# Designing a minibinder for biotin–[biotin carboxyl-carrier protein] ligase

Target, from Alphaproteobacteria: MIEAGPRFEVVALGSVGSTNDEAHALARQGAADRTAVTAEEQLGGRGRRGRAWASPPGNLYLSAILRPSCPAGQAAQLSFIAALAVRDLVRRFLPDSVPVAVKWPNDVLVDGLKISGILLETGPVSGGDVEYVILGMGINLAHYPTDSERPATSLAAQGADPGVLAARDTLLQALGHWDSQWRTQGFPAIREAWLRDAIGLGAPIQVRLPDSTLEGVFADLDGDGALLLQQPDGRRRITAGDVFLAR

Starting binder: MKFFVIYYKKGMSKKEIDKKVKKVKEAFKGEDIKIYVSPYKNEESKKKIKKFWKKILEEFEKRR

Co-folded model of the target and the binder:
């Protein structure tokens, strides 16, 4: 049985500090489940580690407000549905011959190059449940940075130019689909789909931590999305790190 | 901090783009630089991107 995902209400903005901040403000004012906030540009966009990042016009900057009625630990699983939605977006506009993969925990790679940033933030907890989740996504449509920490690309650099509106609508359709799957089937369905395109599953990998590097076989995702690393003395749960293929 | 935008036109290879990026990185080795790669469409689009980067530089100066 195929079920059409619910539509997102779109709040399209011009120049903002960050779409996540705008989405938080709207959520505090009672914005409904599945409201998407977009902007033409960001002057203070956030990445992981709290860095402010410039977000020029021509890329897609979107923050989805979701109200899943679940504990914060379970809500963290929503970053996996964002990765799947971005994967579906880029596959829609690139030839099948271009490899598209996901890399734990939340990278989407096109021909081995990063094409998106995903940043999940939660609202207050009330009665054990988060009141809302802000699922922020930045997708490199036209422009990409060349910073030395992670090689990046854009759809334009890969030969595709769908335009911001077509990319937005495709992303929201995919996000609606995966959000519905998550709410009706739970994380097992999301985990299965994610693992299908995961870099390094079943292979030797390195996981770099701040103080060390772990080696083992990427065996699985745990029920909560942690990476399970098989080592000679057992399986190890990894909750954060940077994954590299062995060799 | 310095910002660089490398523009490419349809037909410029990834290799050519990467060479330009590498040259800028080498010329400013040891400096705090950011390099963005952008498609060239027309002069109007280029002016819009330059205006955005000017705003970003002004924001950085305000924080000092």
């Amino acid at each position: 049985m195929i079920e059409a995902g619910p539509r997102f209400e779109v709040v399209a903005l011009g120049s903002v500090g960050s779409t996540n901040d705008e989405a938080h403000a709207l959520a505090r004012q009672g914005a409904a489940d599945r409201t998407a906030v977009t902007a033409e540009e960001q002057l203070g966009g956030r990445g992981r580690r709290g860095r402010a990042w410039a977000s020029p016009p021509g890329n897609l900057y979107l923050s989805a407000i979701l109200r899943p009625s679940c504990p914060a630990g379970q809500a963290a699983q929503l970053s996996f549905i964002a990765a799947l939605a971005v994967r579906d977006l880029v596959r829609r506009f690139l030839p099948d011959s271009v490899p598209v993969a996901v890399k734990w925990p939340n990278d989407v790679l096109v021909d081995g190059l990063k094409i998106s940033g995903i940043l999940l933030e939660t609202g207050p907890v009330s009665g054990g449940d988060v009141e809302y989740v802000i699922l922020g996504m930045g997708i490199n449509l036209a422009h990409y940075p060349t910073d030395s920490e992670r090689p990046a690309t854009s759809l334009a650099a890969q030969g595709a130019d769908p335009g911001v509106l077509a990319a937005r609508d495709t992303l929201l359709q995919a996000l609606g689909h995966w959000d519905s799957q998550w709410r009706t089937q739970g994380f097992p369905a999301i985990r299965e789909a994610w693992l299908r395109d995961a870099i390094g599953l079943g292979a030797p990998i390195q996981v770099r931590l701040p103080d060390s590097t772990l080696e083992g076989v990427f065996a699985d995702l745990d029920g909560d999305g942690a990476l399970l690393l098989q080592q000679p003395d057992g399986r190890r749960r990894i909750t954060a790190g940077d994954v590299f293929l062995a060799r | 901090m310095k910002f660089f935008v490398i523009y490419y036109k349809k037909g410029m290879s990834k290799k050519e783009i990467d060479k330009k990026v590498k040259k800028v990185k080498e010329a400013f080795k040891g400096e705090d630089i950011k390099i963005y790669v952008s498609p060239y469409k027309n002069e109007e689009s280029k002016k819009k991107i330059k205006k955005f980067w000017k705003k970003i530089l002004e924001e950085f100066e305000k924080r000092r």

All structures and binding outcomes here are computed by a model, and none has been measured.

## 1. I35D and F52Y

What follows from I35D in the binder's second strand and F52Y in its second helix?

Prediction: The candidate comes out far behind, with no reliable pose. I35 packs and hydrogen-bonds with target T146, while F52 covers target E41, L43 and A54 through P57. Added polarity may upset either site.

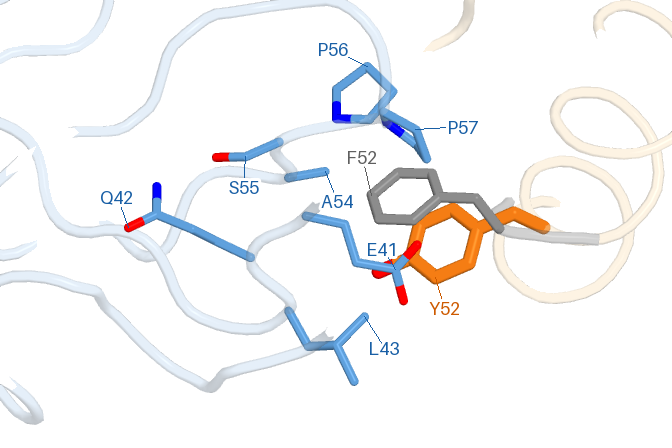
F52Y laid onto the earlier pose near target L43 and P56, with the old side chain gray, the new orange and target residues blue. In every panel, a dashed line is a polar contact in that particular model; the text counts only contacts that most of the models share.

## 2. V37A and P39S

Do V37A and P39S in the second strand help?

Prediction: The pair comes out behind. A37 keeps its backbone pairing with target Y144, and S39 adds one with target A142. However, binder Y8 and K25 lose hydrogen bonds to the target's A157 and T146, which may outweigh that gain.

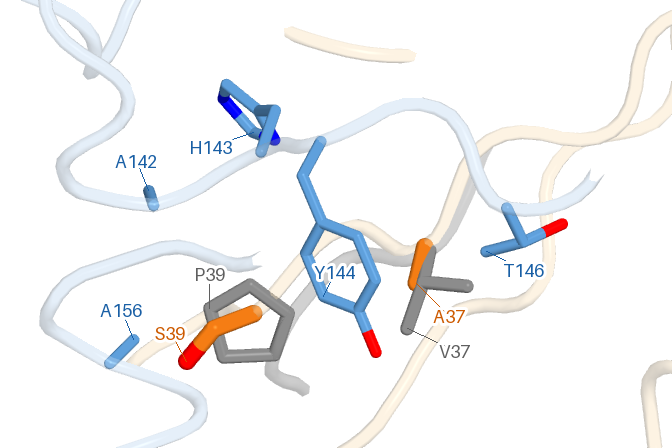
V37A and P39S with target A142, H143 and Y144.

## 3. I56Y

How does I56Y fare in the second helix?

Prediction: It comes out far ahead and becomes the parent sequence. Isoleucine packs only on target L43, whereas tyrosine also reaches A54, and binder W53 gains target P56. The broader ring probably covers this nonpolar patch better, although binder K41 loses its salt bridge to target D161.

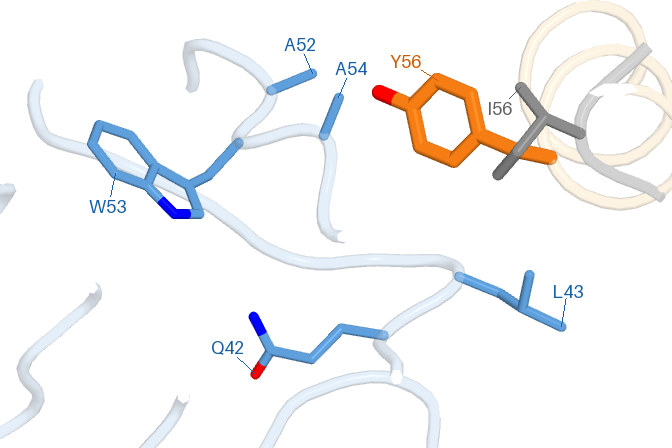
I56Y with target L43 and A54.

## 4. I49K

Does the second helix accept I49K?

Prediction: The mutation leaves the candidate far behind, its placement uncertain. I49 rests on target P57 and H143, where a charged side chain would probably be costly to bury.

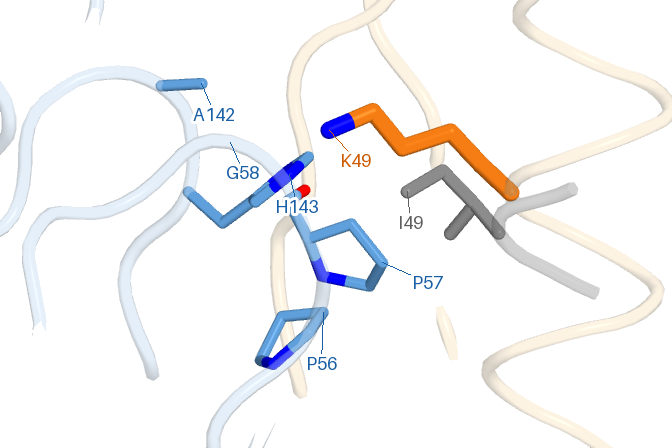
I49K laid onto the earlier pose beside target P57 and H143.

## 5. K41Y and I49K

What if the loop mutation K41Y accompanies I49K?

Prediction: This candidate finishes far behind, without a dependable pose. Binder K41 only grazes target D161 in the parent sequence. I49K alone does comparable damage, so tyrosine's effect is unknown.

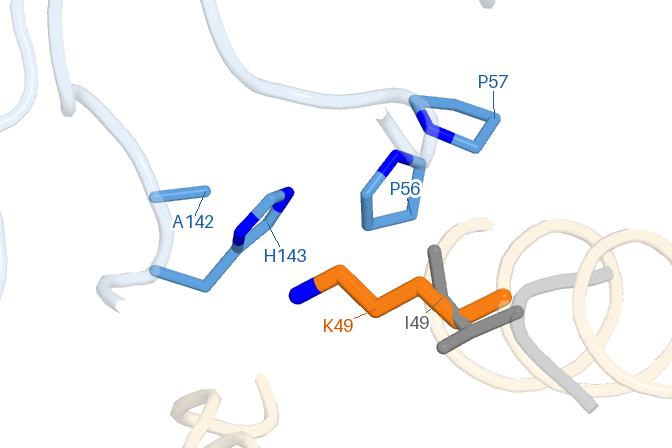
I49K with target P57 and H143.

## 6. K41N

How does that loop respond to K41N alone?

Prediction: It comes out far behind. Asparagine gives up the faint contact with target D161, while binder K55 gains target L43. Lysine's charge may matter, but these contacts do not explain so large a drop.

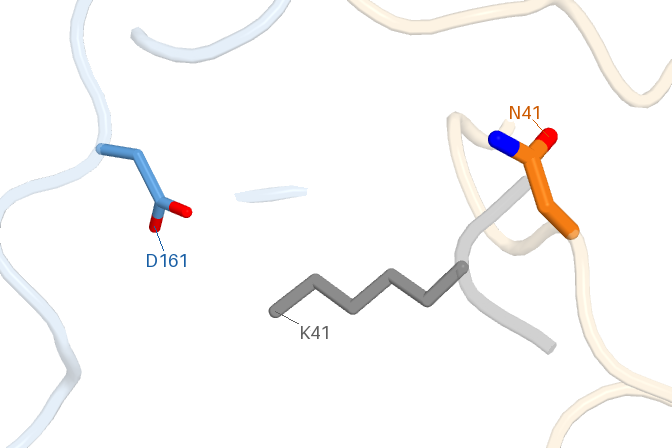
K41N with target D161.

## 7. F60W

What does F60W do late in the second helix?

Prediction: The candidate comes out about level, and the parent sequence stays. F60 brushes target A52, while the larger tryptophan finds no lasting contact. Changes elsewhere may cancel: binder K10 gains a salt bridge to target D161 as binder K55 loses one to target E41.

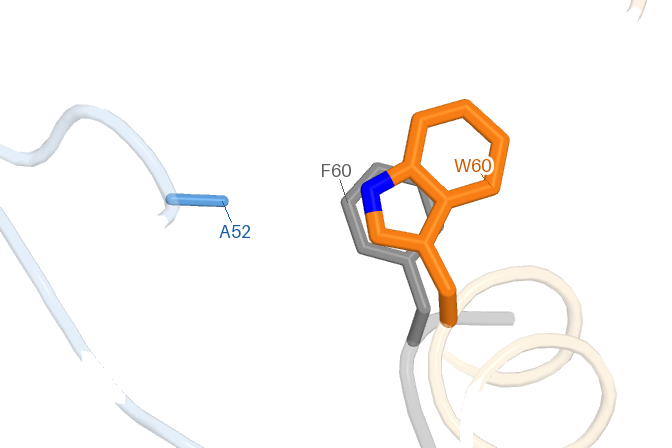
F60W with target A52.

## 8. V37Q

Can the second strand take V37Q?

Prediction: Glutamine puts the candidate far behind, and no pose is trustworthy. V37 packs on target Y144 and pairs with its backbone. Compact, branched valine favors strands and probably suits this spot better than a longer, polar side chain.

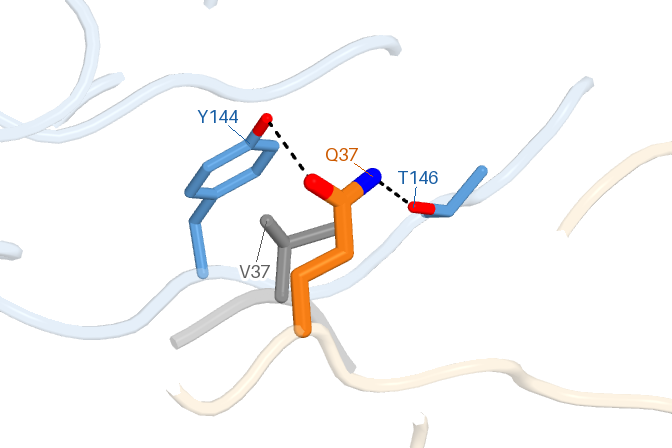
V37Q with target Y144 and T146.

## 9. Y36F

What happens when Y36F removes a hydroxyl from the second strand?

Prediction: It comes out behind. Both rings pack on target A54, Y144 and P145, but binder Y8 loses its hydrogen bond to target A157, and binder I35 its packing on target T146. The hydroxyl may help seat the strand, though the local contacts do not show how.

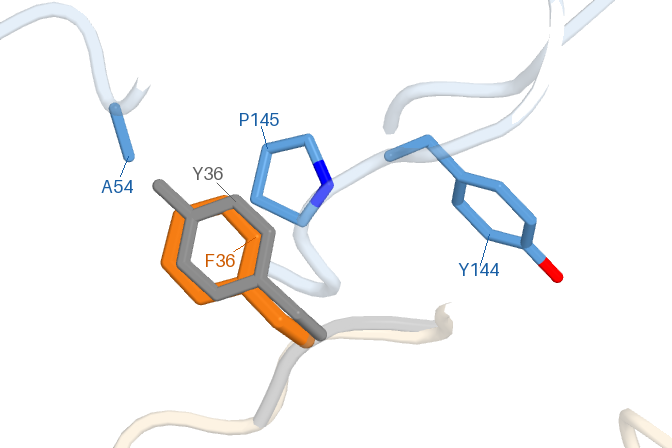
Y36F with target A54, Y144 and P145.

## 10. Y36P

And Y36P at the same position?

Prediction: Proline comes out behind too. It leaves target A54 and only skims Y144 and P145. Losing the ring probably contributes, as may proline's poor fit in a strand.

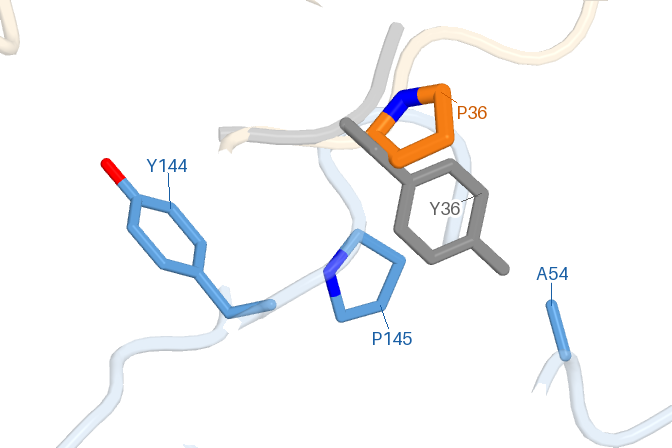
Y36P with target A54, Y144 and P145.

## 11. I49G

Where does I49G in the second helix leave the design?

Prediction: The candidate lands behind. Glycine gives up isoleucine's packing on target P57 and H143, and also tends to weaken helices. Its smaller setback than lysine's suggests that a gap here costs less than a charge.

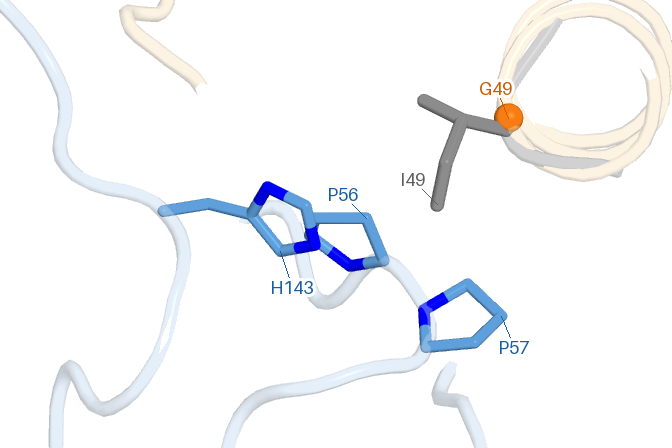
I49G with target P57 and H143.

## 12. K14Q

What comes of K14Q in the first helix?

Prediction: It comes out ahead and is carried forward. Lysine is only loosely in touch with target L113, Y144, A152, T153, A157 and Q158. Glutamine packs on L113 and hydrogen-bonds to Y144, T153 and Q158. Its neutral amide, both donor and acceptor, seems well matched to this partly polar pocket.

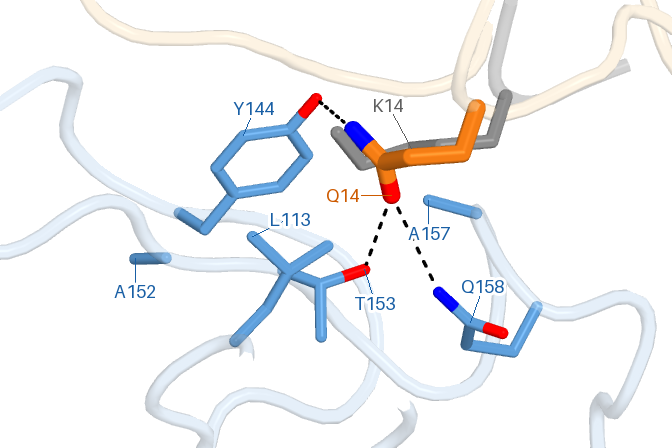
K14Q with target L113, Y144, T153 and Q158.

## 13. S38D and F52E

How do S38D in the second strand and F52E in the second helix fare?

Prediction: Together they come out far behind, with no convincing pose. S38 hydrogen-bonds to target H143, and F52 packs on target E41, L43 and S55 through P57. Either new charge could be responsible.

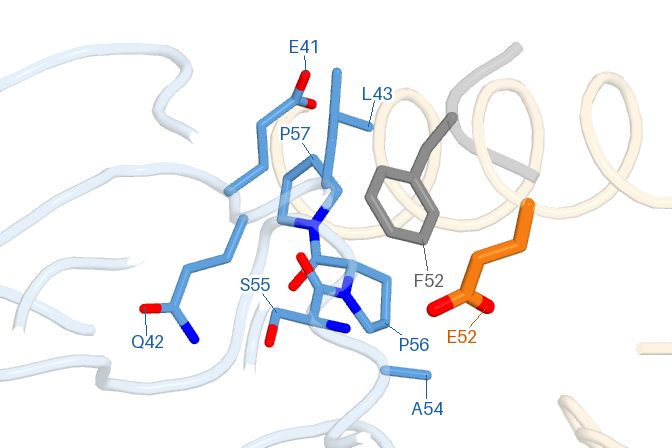
F52E laid onto the earlier pose near target E41, L43 and P56.

## 14. Y36R

Does Y36R suit the second strand?

Prediction: Arginine falls far behind, leaving the binding arrangement unresolved. A flexible, charged side chain probably cannot replace tyrosine's packing on target A54, Y144 and P145.

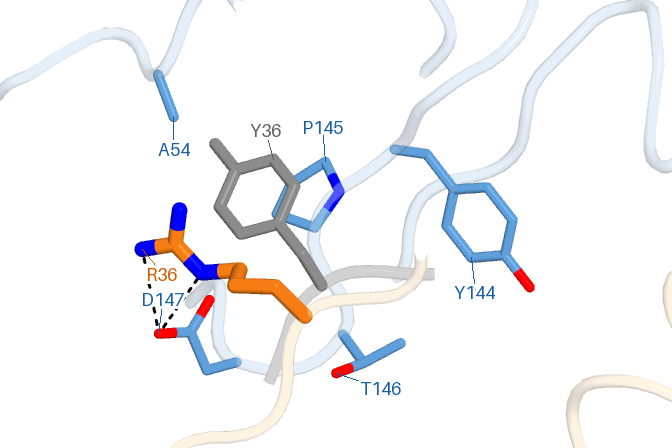
Y36R with target A54, Y144 and P145.

## 15. K10F and F52E

What if K10F, in a loop, joins F52E?

Prediction: This pair comes out ahead and becomes the parent sequence. K10 has no persistent contact, whereas F10 packs on target A156, G159, A160 and D161. E52 gives up phenylalanine's contacts, while binder Y56 gains target E41 and binder Y36 hydrogen-bonds to the backbone of target A54.

The new ring plausibly helps, but neither mutation is tested alone. Since glutamate is tolerated here, suspicion for candidate 13 shifts toward S38D.

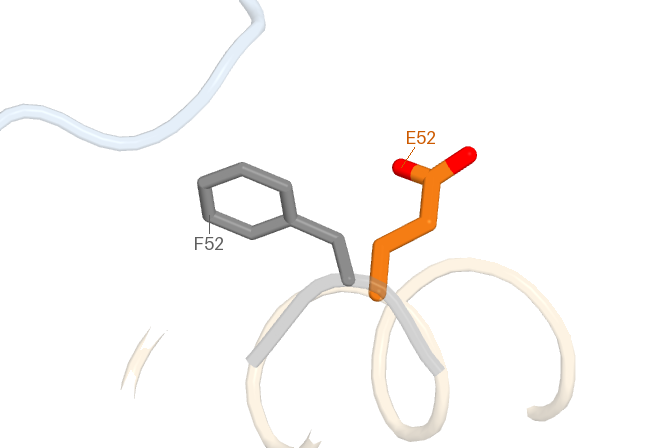
F52E with the old binder laid onto the new pose, and no target residue close enough to draw.

## 16. Q14H and K34E

What about Q14H in the first helix with K34E in the second strand?

Prediction: They come out roughly even, so neither is kept. H14 packs on target L113, T153 and A157 and still hydrogen-bonds to T153, but no longer to Y144 or Q158. E34 removes a like charge near target R51 without forming a stable contact. Gains and losses may offset each other.

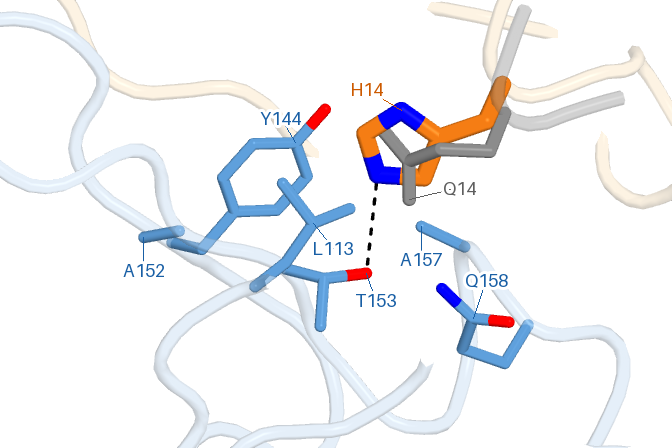
Q14H with target L113, T153 and A157.

## What this target wants

The best design is candidate 15, which carries K10F, K14Q, F52E and I56Y. It comes out far ahead of the start in the prediction, with a confidently modelled interface.

Final binder: MKFFVIYYKFGMSQKEIDKKVKKVKEAFKGEDIKIYVSPYKNEESKKKIKKEWKKYLEEFEKRR

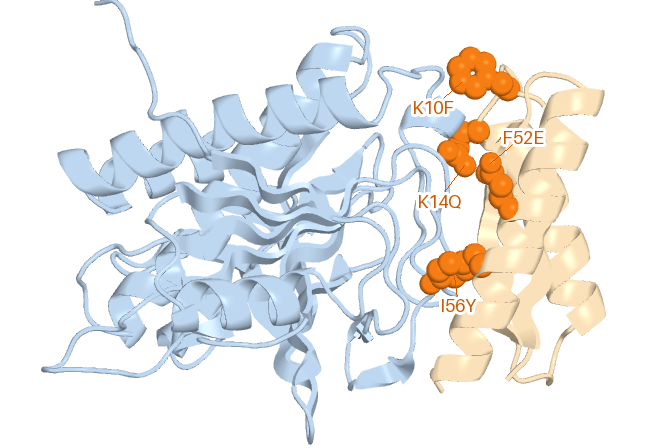
The final complex, with the target pale blue, the binder pale orange and changed side chains as orange spheres.

The predictions favor a binder strand whose I35 and V37 pair with the backbone of target T146 and Y144. Along it, they prefer compact, nonpolar valine at 37 and tyrosine at 36, with S38 retained to hydrogen-bond to target H143.

In the second helix, they favor tyrosine at 56, which in the final design spreads over target E41, L43 and A54 through P57, with binder W53 and F60 also packing on this region. Position 49 does best with nonpolar isoleucine, while 52 need not be aromatic when F10 is present.

Elsewhere, they favor glutamine at 14 for hydrogen bonds to target Y144, T153 and Q158, and possibly a ring at 10 against target A156 and G159 through D161. Lysine is preferred at 41, where it ends up in a salt bridge with target D161.

The predictions argue against a positive charge at 36 or 49, proline or phenylalanine at 36, glycine at 49, glutamine at 37 and asparagine at 41. Aspartate at 35 or 38 is also suspect, though each appears only alongside another mutation.